Engineer: What surface of the target does this minibinder cover?

Analyst: It covers a mostly helical face of a DUF309 domain-containing protein from Rhodobacterales, where hydrophobic side chains lie among polar and charged ones. Every structure and every gain or loss in binding here is computed, with no experiment to confirm it.

Engineer: The target sequence is: MSFPRPVAYIPGQTPRHPEGLFEALRATVRPGMSEGALADCDALRAGLYYLDEGLFWEAHEVLEPVWMACPPNSAARQVAQALIQIANARLKLRMGRRQAAARIAALAGRHVTEVRHAGGEAPLGQSLESLERRLEALRQDLR

The 63-residue starting binder is: MDVFERLRRRFAGLDPDLQREIDTAIERIRNRYNANDDELTDEEIFERASEALEEIKARYRRR

Backbone model:
């Protein structure tokens, strides 16, 4: 599925997106999906793509159903949570809210620590190294 | 004390399945608060979130 690529939404600065713009992507997460199926779904692919492209609100929107579908207390949920909070911290930077961004980045760091402690291989197909790279890039932009 | 920690304390000690739903809902509220340009105070967040969490409890009891 091709991903919509709107102008990035920045709360308080740009118009809101039309309702339902991300519904098709969000619906690629279905009840009862395995972690392996979640790792390959278009909602996750789009979320990673949006993070890379600077569409941070949009990344959160499509990552949310992935996060909800992960079992509570799983390493996969910690991965999805970390990605969501990285997106949120980046969004706060775009809004000029540097203190909020720093607090959210600290929260993302705690989730990455939980992934490291779990010791598994690449939950949701995301290696610890890839998560740590995203977090370090965020930390550098907060300096 | 962090408002989300206050919510966790208020909605603690529940049946394990309900507790998991509540804990997930609290984290979802935090995620969405972190993604918005809202100007709600901690007390406004606590009050609105508590109302939503009470509705989750009520729905669970009807199952």
């Amino acid at each position: 599925m091709s991903f919509p690529r709107p102008v990035a939404y920045i709360p308080g600065q740009t118009p809101r997106h039309p309702e339902g713009l991300f519904e098709a992507l969000r619906a690629t997460v279905r009840p009862g999906m395995s972690e392996g199926a979640l790792a390959d779904c278009d909602a996750l692919r789009a979320g990673l793509y949006y993070l890379d492209e600077g569409l941070f609100w949009e990344a959160h929107e499509v990552l949310e159903p992935v996060w909800m579908a992960c079992p509570p207390n799983s390493a996969a949920r910690q991965v999805a949570q970390a990605l969501i909070q990285i997106a949120n911290a980046r969004l706060k930077l775009r809004m000029g809210r540097r203190q909020a961004a720093a607090r959210i980045a600290a929260l993302a760091g705690r989730h990455v620590t939980e992934v490291r402690h779990a010791g598994g291989e690449a939950p949701l197909g995301q290696s610890l190294e890839s998560l740590e790279r995203r977090l370090e890039a965020l930390r550098q932009d907060l300096r | 004390m962090d408002v989300f920690e206050r919510l966790r304390r208020r909605f603690a000690g529940l049946d394990p399945d309900l507790q998991r739903e509540i804990d997930t809902a609290i984290e979802r509220i935090r995620n969405r608060y972190n993604a918005n340009d809202d100007e709600l105070t901690d007390e406004e967040i606590f009050e609105r979130a508590s109302e939503a969490l009470e509705e989750i409890k009520a729905r669970y009891r009807r199952r």

How do they meet?

Analyst: Mainly through the binder's second helix. Its T24, E27 and R28 lie against target W67, while its R28 and R32 form salt bridges with target E64. Binder N31 and N34 sit by target Q85 and N88, and the following loop reaches target P11, K92 and R97.

Engineer: What does R30Q, in the second helix, do?

Analyst: It is expected to help, and becomes the running best. Binder R30 rests on target L107 but puts its positive charge near target R110. Glutamine keeps the L107 contact without the charge, so relief of repulsion is the likely reason. Binder R28 also gains contact with target M68.

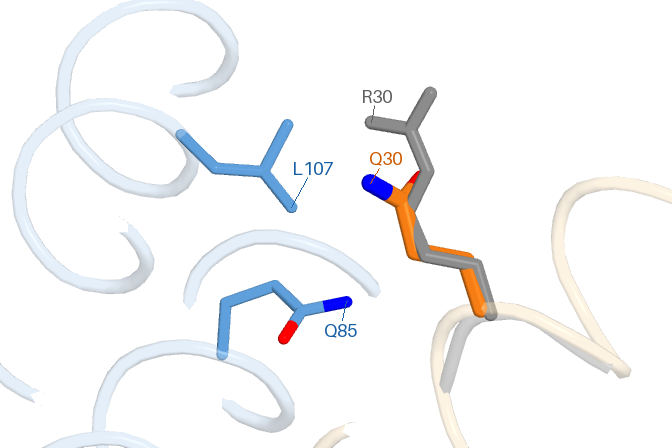
R30Q beside target Q85 and L107, with the old side chain in gray, the new one in orange and target residues in blue. Dashes in these pictures mark polar contacts in a single prediction; only those that persist from model to model count as bonds in the text.

Engineer: And E27F, a turn earlier in that helix?

Analyst: That variant is predicted to bind far more weakly. Like the glutamate, phenylalanine touches target W67, and it adds target Q81. However, binder Q30 leaves target L107, and binder N31 loses its backbone hydrogen bond to target N88. The bulky ring may nudge the helix out of place.

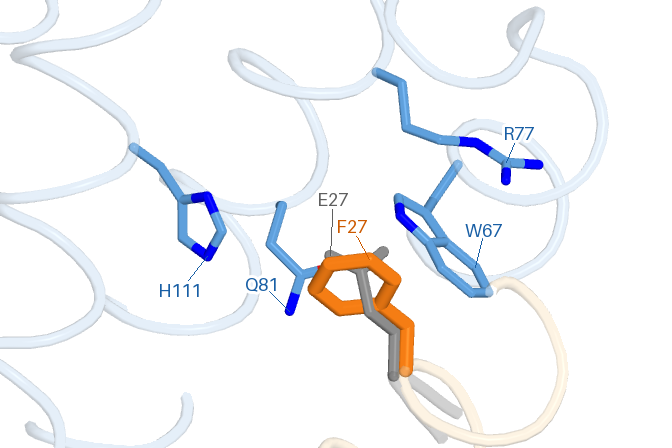
E27F with target W67, R77, Q81 and H111.

Engineer: What about R28L, next door?

Analyst: The calculation strongly disfavors it. Binder R28 pairs with target E64 and lies against W67 and M68. Leucine cannot form that salt bridge, and the binder settles differently, with L28 against target W67, Q81, I84 and Q85 and a backbone hydrogen bond to N88. The arginine probably helps set the helix's position.

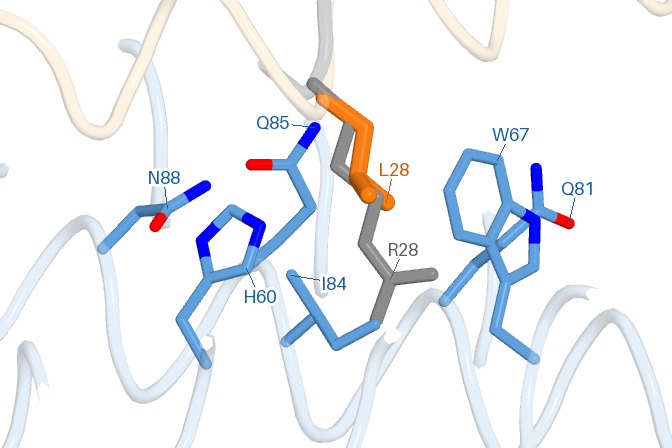
R28L, with the old binder overlaid on the new pose, among target H60, W67, Q81, I84, Q85 and N88.

Engineer: How does Y33H+D38S fare, in the second helix and the loop after it?

Analyst: It is a better predicted binder, and both mutations carry forward. Before and after, binder position 33 only grazes target K92, and position 38 only grazes target R97. Binder A35 gains contact with target H60, but the contacts give no clear explanation, and neither mutation can take the credit alone.

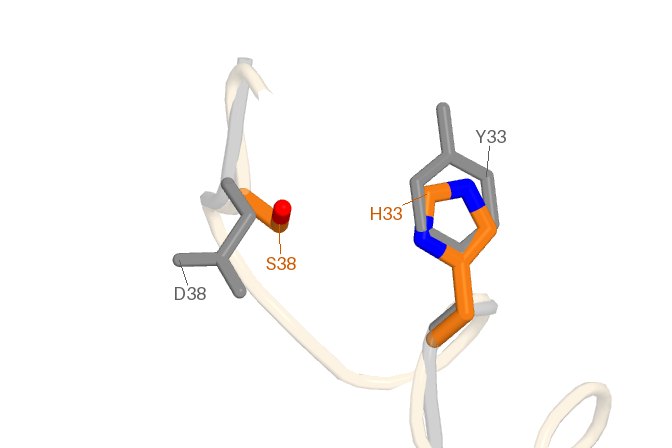
Y33H+D38S, with no target residue near enough to draw.

Engineer: What happens with N31L+R32E, both in the second helix?

Analyst: The predicted effect is negative. Binder N31 hydrogen-bonds to target Q81 and Q85 and touches I84. Leucine gives up those side-chain bonds, lying against all three residues and W67, while the backbone bond to target N88 stays. R32E loses the salt bridge with target E64 and puts a negative charge near target E61. That reversal is a plausible cost, though this variant cannot separate the two mutations.

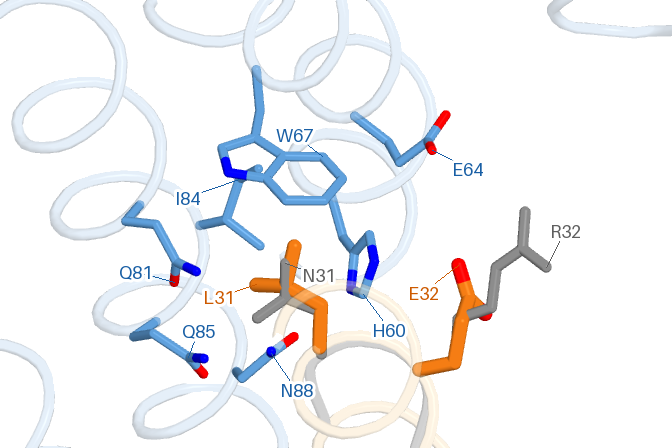
N31L+R32E with target H60, E64, W67, Q81, I84, Q85 and N88.

Engineer: And R28L again, now that the running best includes Y33H+D38S?

Analyst: It is expected to hurt here too. The salt bridge to target E64 and the contact with M68 disappear, and the binder again shifts to put the leucine against target W67, Q81, I84 and Q85. The new packing apparently cannot replace what the arginine supplies.

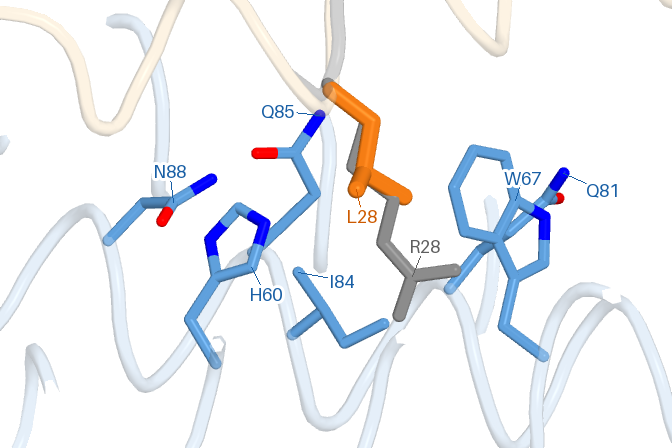
R28L near target H60, W67, Q81, I84, Q85 and N88, with the old binder superimposed on the new pose.

Engineer: What does N36S do, in the loop?

Analyst: The calculation favors it, so it joins the running best. Serine keeps the asparagine's backbone hydrogen bond to target K92. Its neighbor, binder D37, gains a hydrogen bond to the backbone of target G12, while losing contact with target M95 and its salt bridge with R97. The smaller side chain may let the loop settle more comfortably.

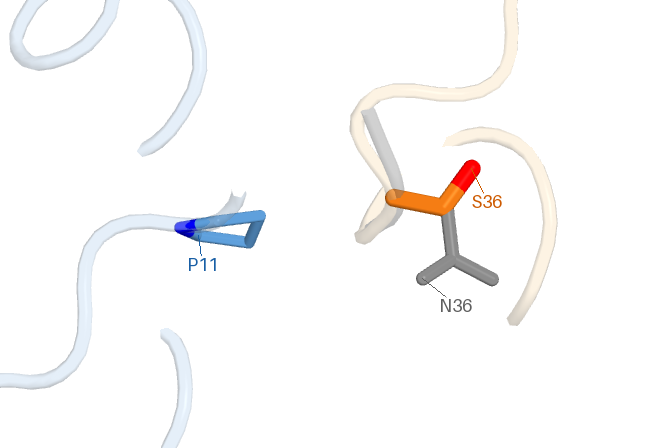
N36S beside target P11.

Engineer: Back in the helix, what about N31S?

Analyst: That is a much poorer predicted binder. Serine keeps the backbone bond to target N88 and finds a hydrogen bond to target H60, and binder N34 adds a backbone bond to target K92. But the asparagine's bonds to target Q81 and Q85 are gone, along with its contact with I84. Serine seems too small to fill this site.

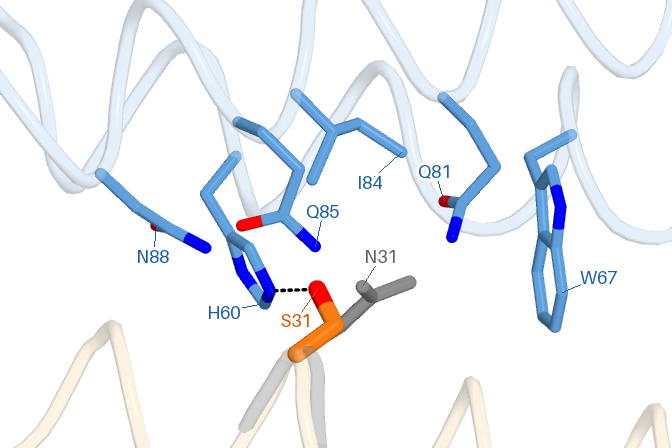
N31S among target H60, W67, Q81, I84, Q85 and N88.

Engineer: How about A35Q+E39Y, at the helix end and in the loop?

Analyst: Predicted binding is about the same, so neither is kept. Binder A35 touches target H60. Glutamine does too, and also lies against target W57 and hydrogen-bonds to its backbone and to target E61. Binder Y39 rests on target R97, which the glutamate only brushes, and binder R32 gains a salt bridge with target E61. The cost of stripping water from polar groups may offset these additions.

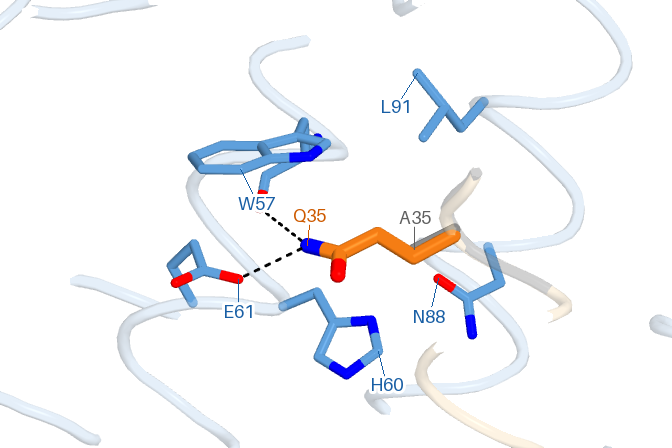
A35Q with target W57, H60, E61, N88 and L91.

Engineer: What does E27A do?

Analyst: The calculation sees essentially no change, and the running best stands. In that design, binder E27 hydrogen-bonds to target W67 and lies against W67 and Q81. Alanine keeps only the packing with W67, which suggests the glutamate's other contacts add little overall.

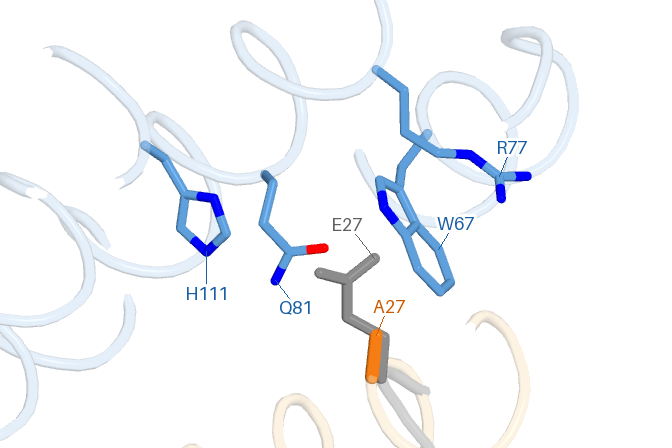
E27A beside target W67, R77, Q81 and H111.

Engineer: And E27D?

Analyst: Its predicted effect is neutral as well, so E27 stays. Aspartate retains the charge and the packing with target W67, but loses the hydrogen bond and the contact with target Q81. Together with alanine and phenylalanine, this suggests the position accepts shorter side chains more readily than a large ring.

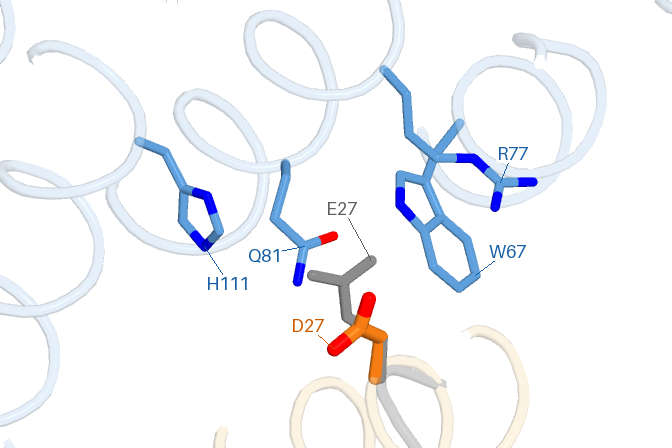
E27D near target W67, R77, Q81 and H111.

Engineer: What about R9E, in the binder's first helix?

Analyst: It is expected neither to help nor to hurt, and is not kept. Neither side chain makes lasting contact with the target, which probably explains why reversing the charge matters so little.

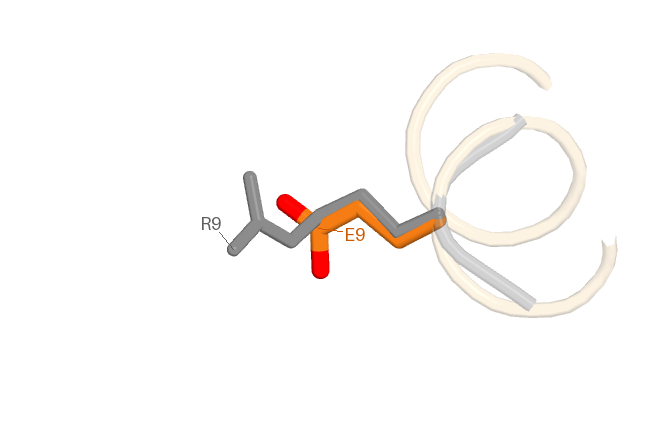
R9E, with no target residue within drawing range.

Engineer: How does N31L+A35Q compare?

Analyst: It is predicted to bind about as tightly as the running best, which stays. Binder L31 again trades hydrogen bonds for packing on target W67, Q81, I84 and Q85, and binder Q35 reaches target W57 and E61 as well as H60. Binder R32 gains a salt bridge with target E61, while binder D37 loses its bond to target G12. Leucine is therefore tolerated in this company. That points toward R32E as the trouble in N31L+R32E, although Q35 could be masking a cost here.

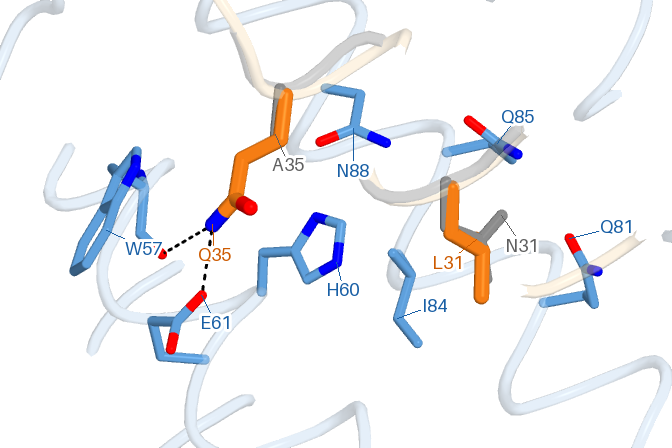
N31L+A35Q with target W57, H60, E61, Q81, I84, Q85 and N88.

Engineer: And A35T by itself?

Analyst: It is disfavored by the calculation. Threonine touches target H60 as alanine does, but binder N31 loses its backbone bond to target N88, and binder D37 its bond to target G12. Since the larger glutamine is tolerated in both pairings, size alone seems an unlikely cause. Threonine branches close to the backbone, which may disturb the helix end.

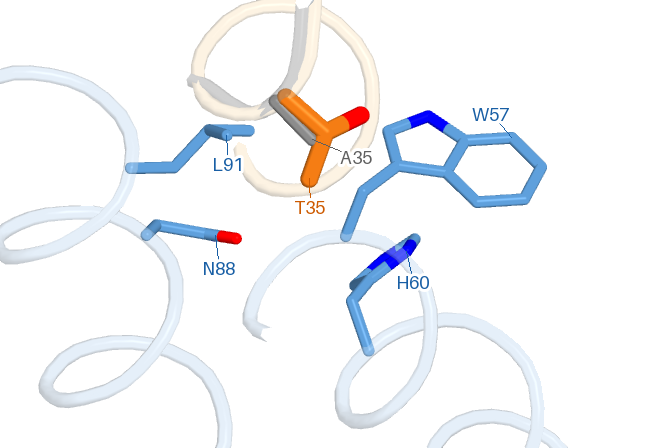
A35T beside target W57, H60, N88 and L91.

Engineer: What does T24Y do, earlier in the second helix?

Analyst: The variant is predicted to bind more weakly. Binder T24 sits against target W67 and M68 and hydrogen-bonds to R77. Tyrosine touches all three but loses that bond, and a new salt bridge from binder E27 to target R77 apparently does not compensate.

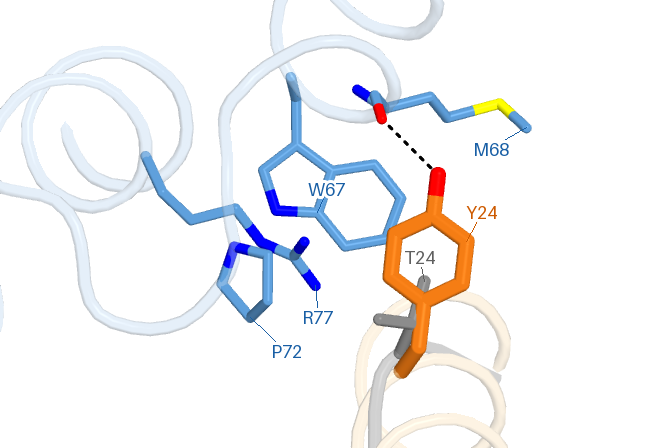
T24Y with target W67, M68, P72 and R77.

Engineer: And T24W?

Analyst: Its predicted effect is also negative. Tryptophan keeps contact with target W67 and M68, and binder E27 gains a hydrogen bond to target Q81, but the bond to target R77 is again lost. Both aromatic mutations suggest that a compact side chain with a well-placed hydroxyl suits this spot.

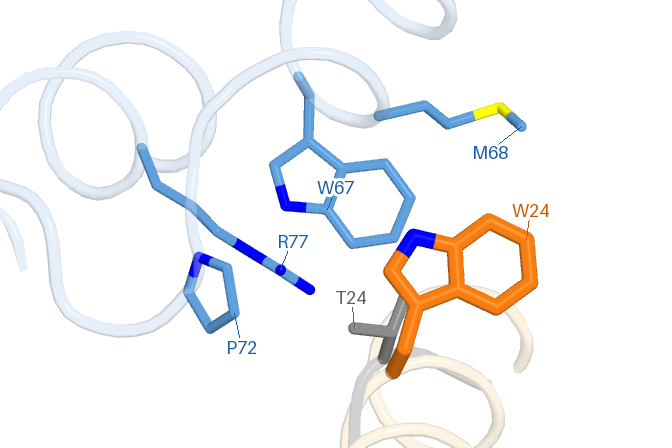
T24W near target W67, M68, P72 and R77.

Engineer: Which design comes out best overall?

Analyst: The one carrying R30Q+Y33H+N36S+D38S. It is predicted to bind far more tightly than the start, and its interface is modelled with confidence. Its sequence is: MDVFERLRRRFAGLDPDLQREIDTAIERIQNRHNASDSELTDEEIFERASEALEEIKARYRRR

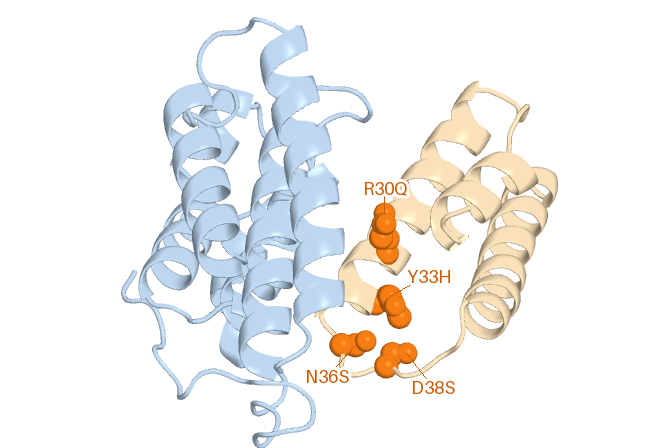
The whole final complex, with the target in pale blue, the binder in pale orange and side chains that differ from the start as orange spheres.

Engineer: So what does this target want from a binder?

Analyst: The predictions favor a helix with threonine at position 24, meeting target W67, M68 and R77, and arginines at 28 and 32, paired with target E64. The evidence is firmer for 28. Position 31 appears to need enough side chain to reach target Q81, I84 and Q85: asparagine serves, and leucine is tolerated alongside A35Q. Binder N34 also meets target Q85, N88 and I104, though no variant tests it.

They also favor neutral glutamine at 30, on target L107, and serine at 36 in the loop, with binder H33 and S38 supported only as a pair. Alanine is enough at 35. They disfavor aromatic rings at 24 and 27, leucine at 28, serine at 31, threonine at 35 and probably a negative charge at 32.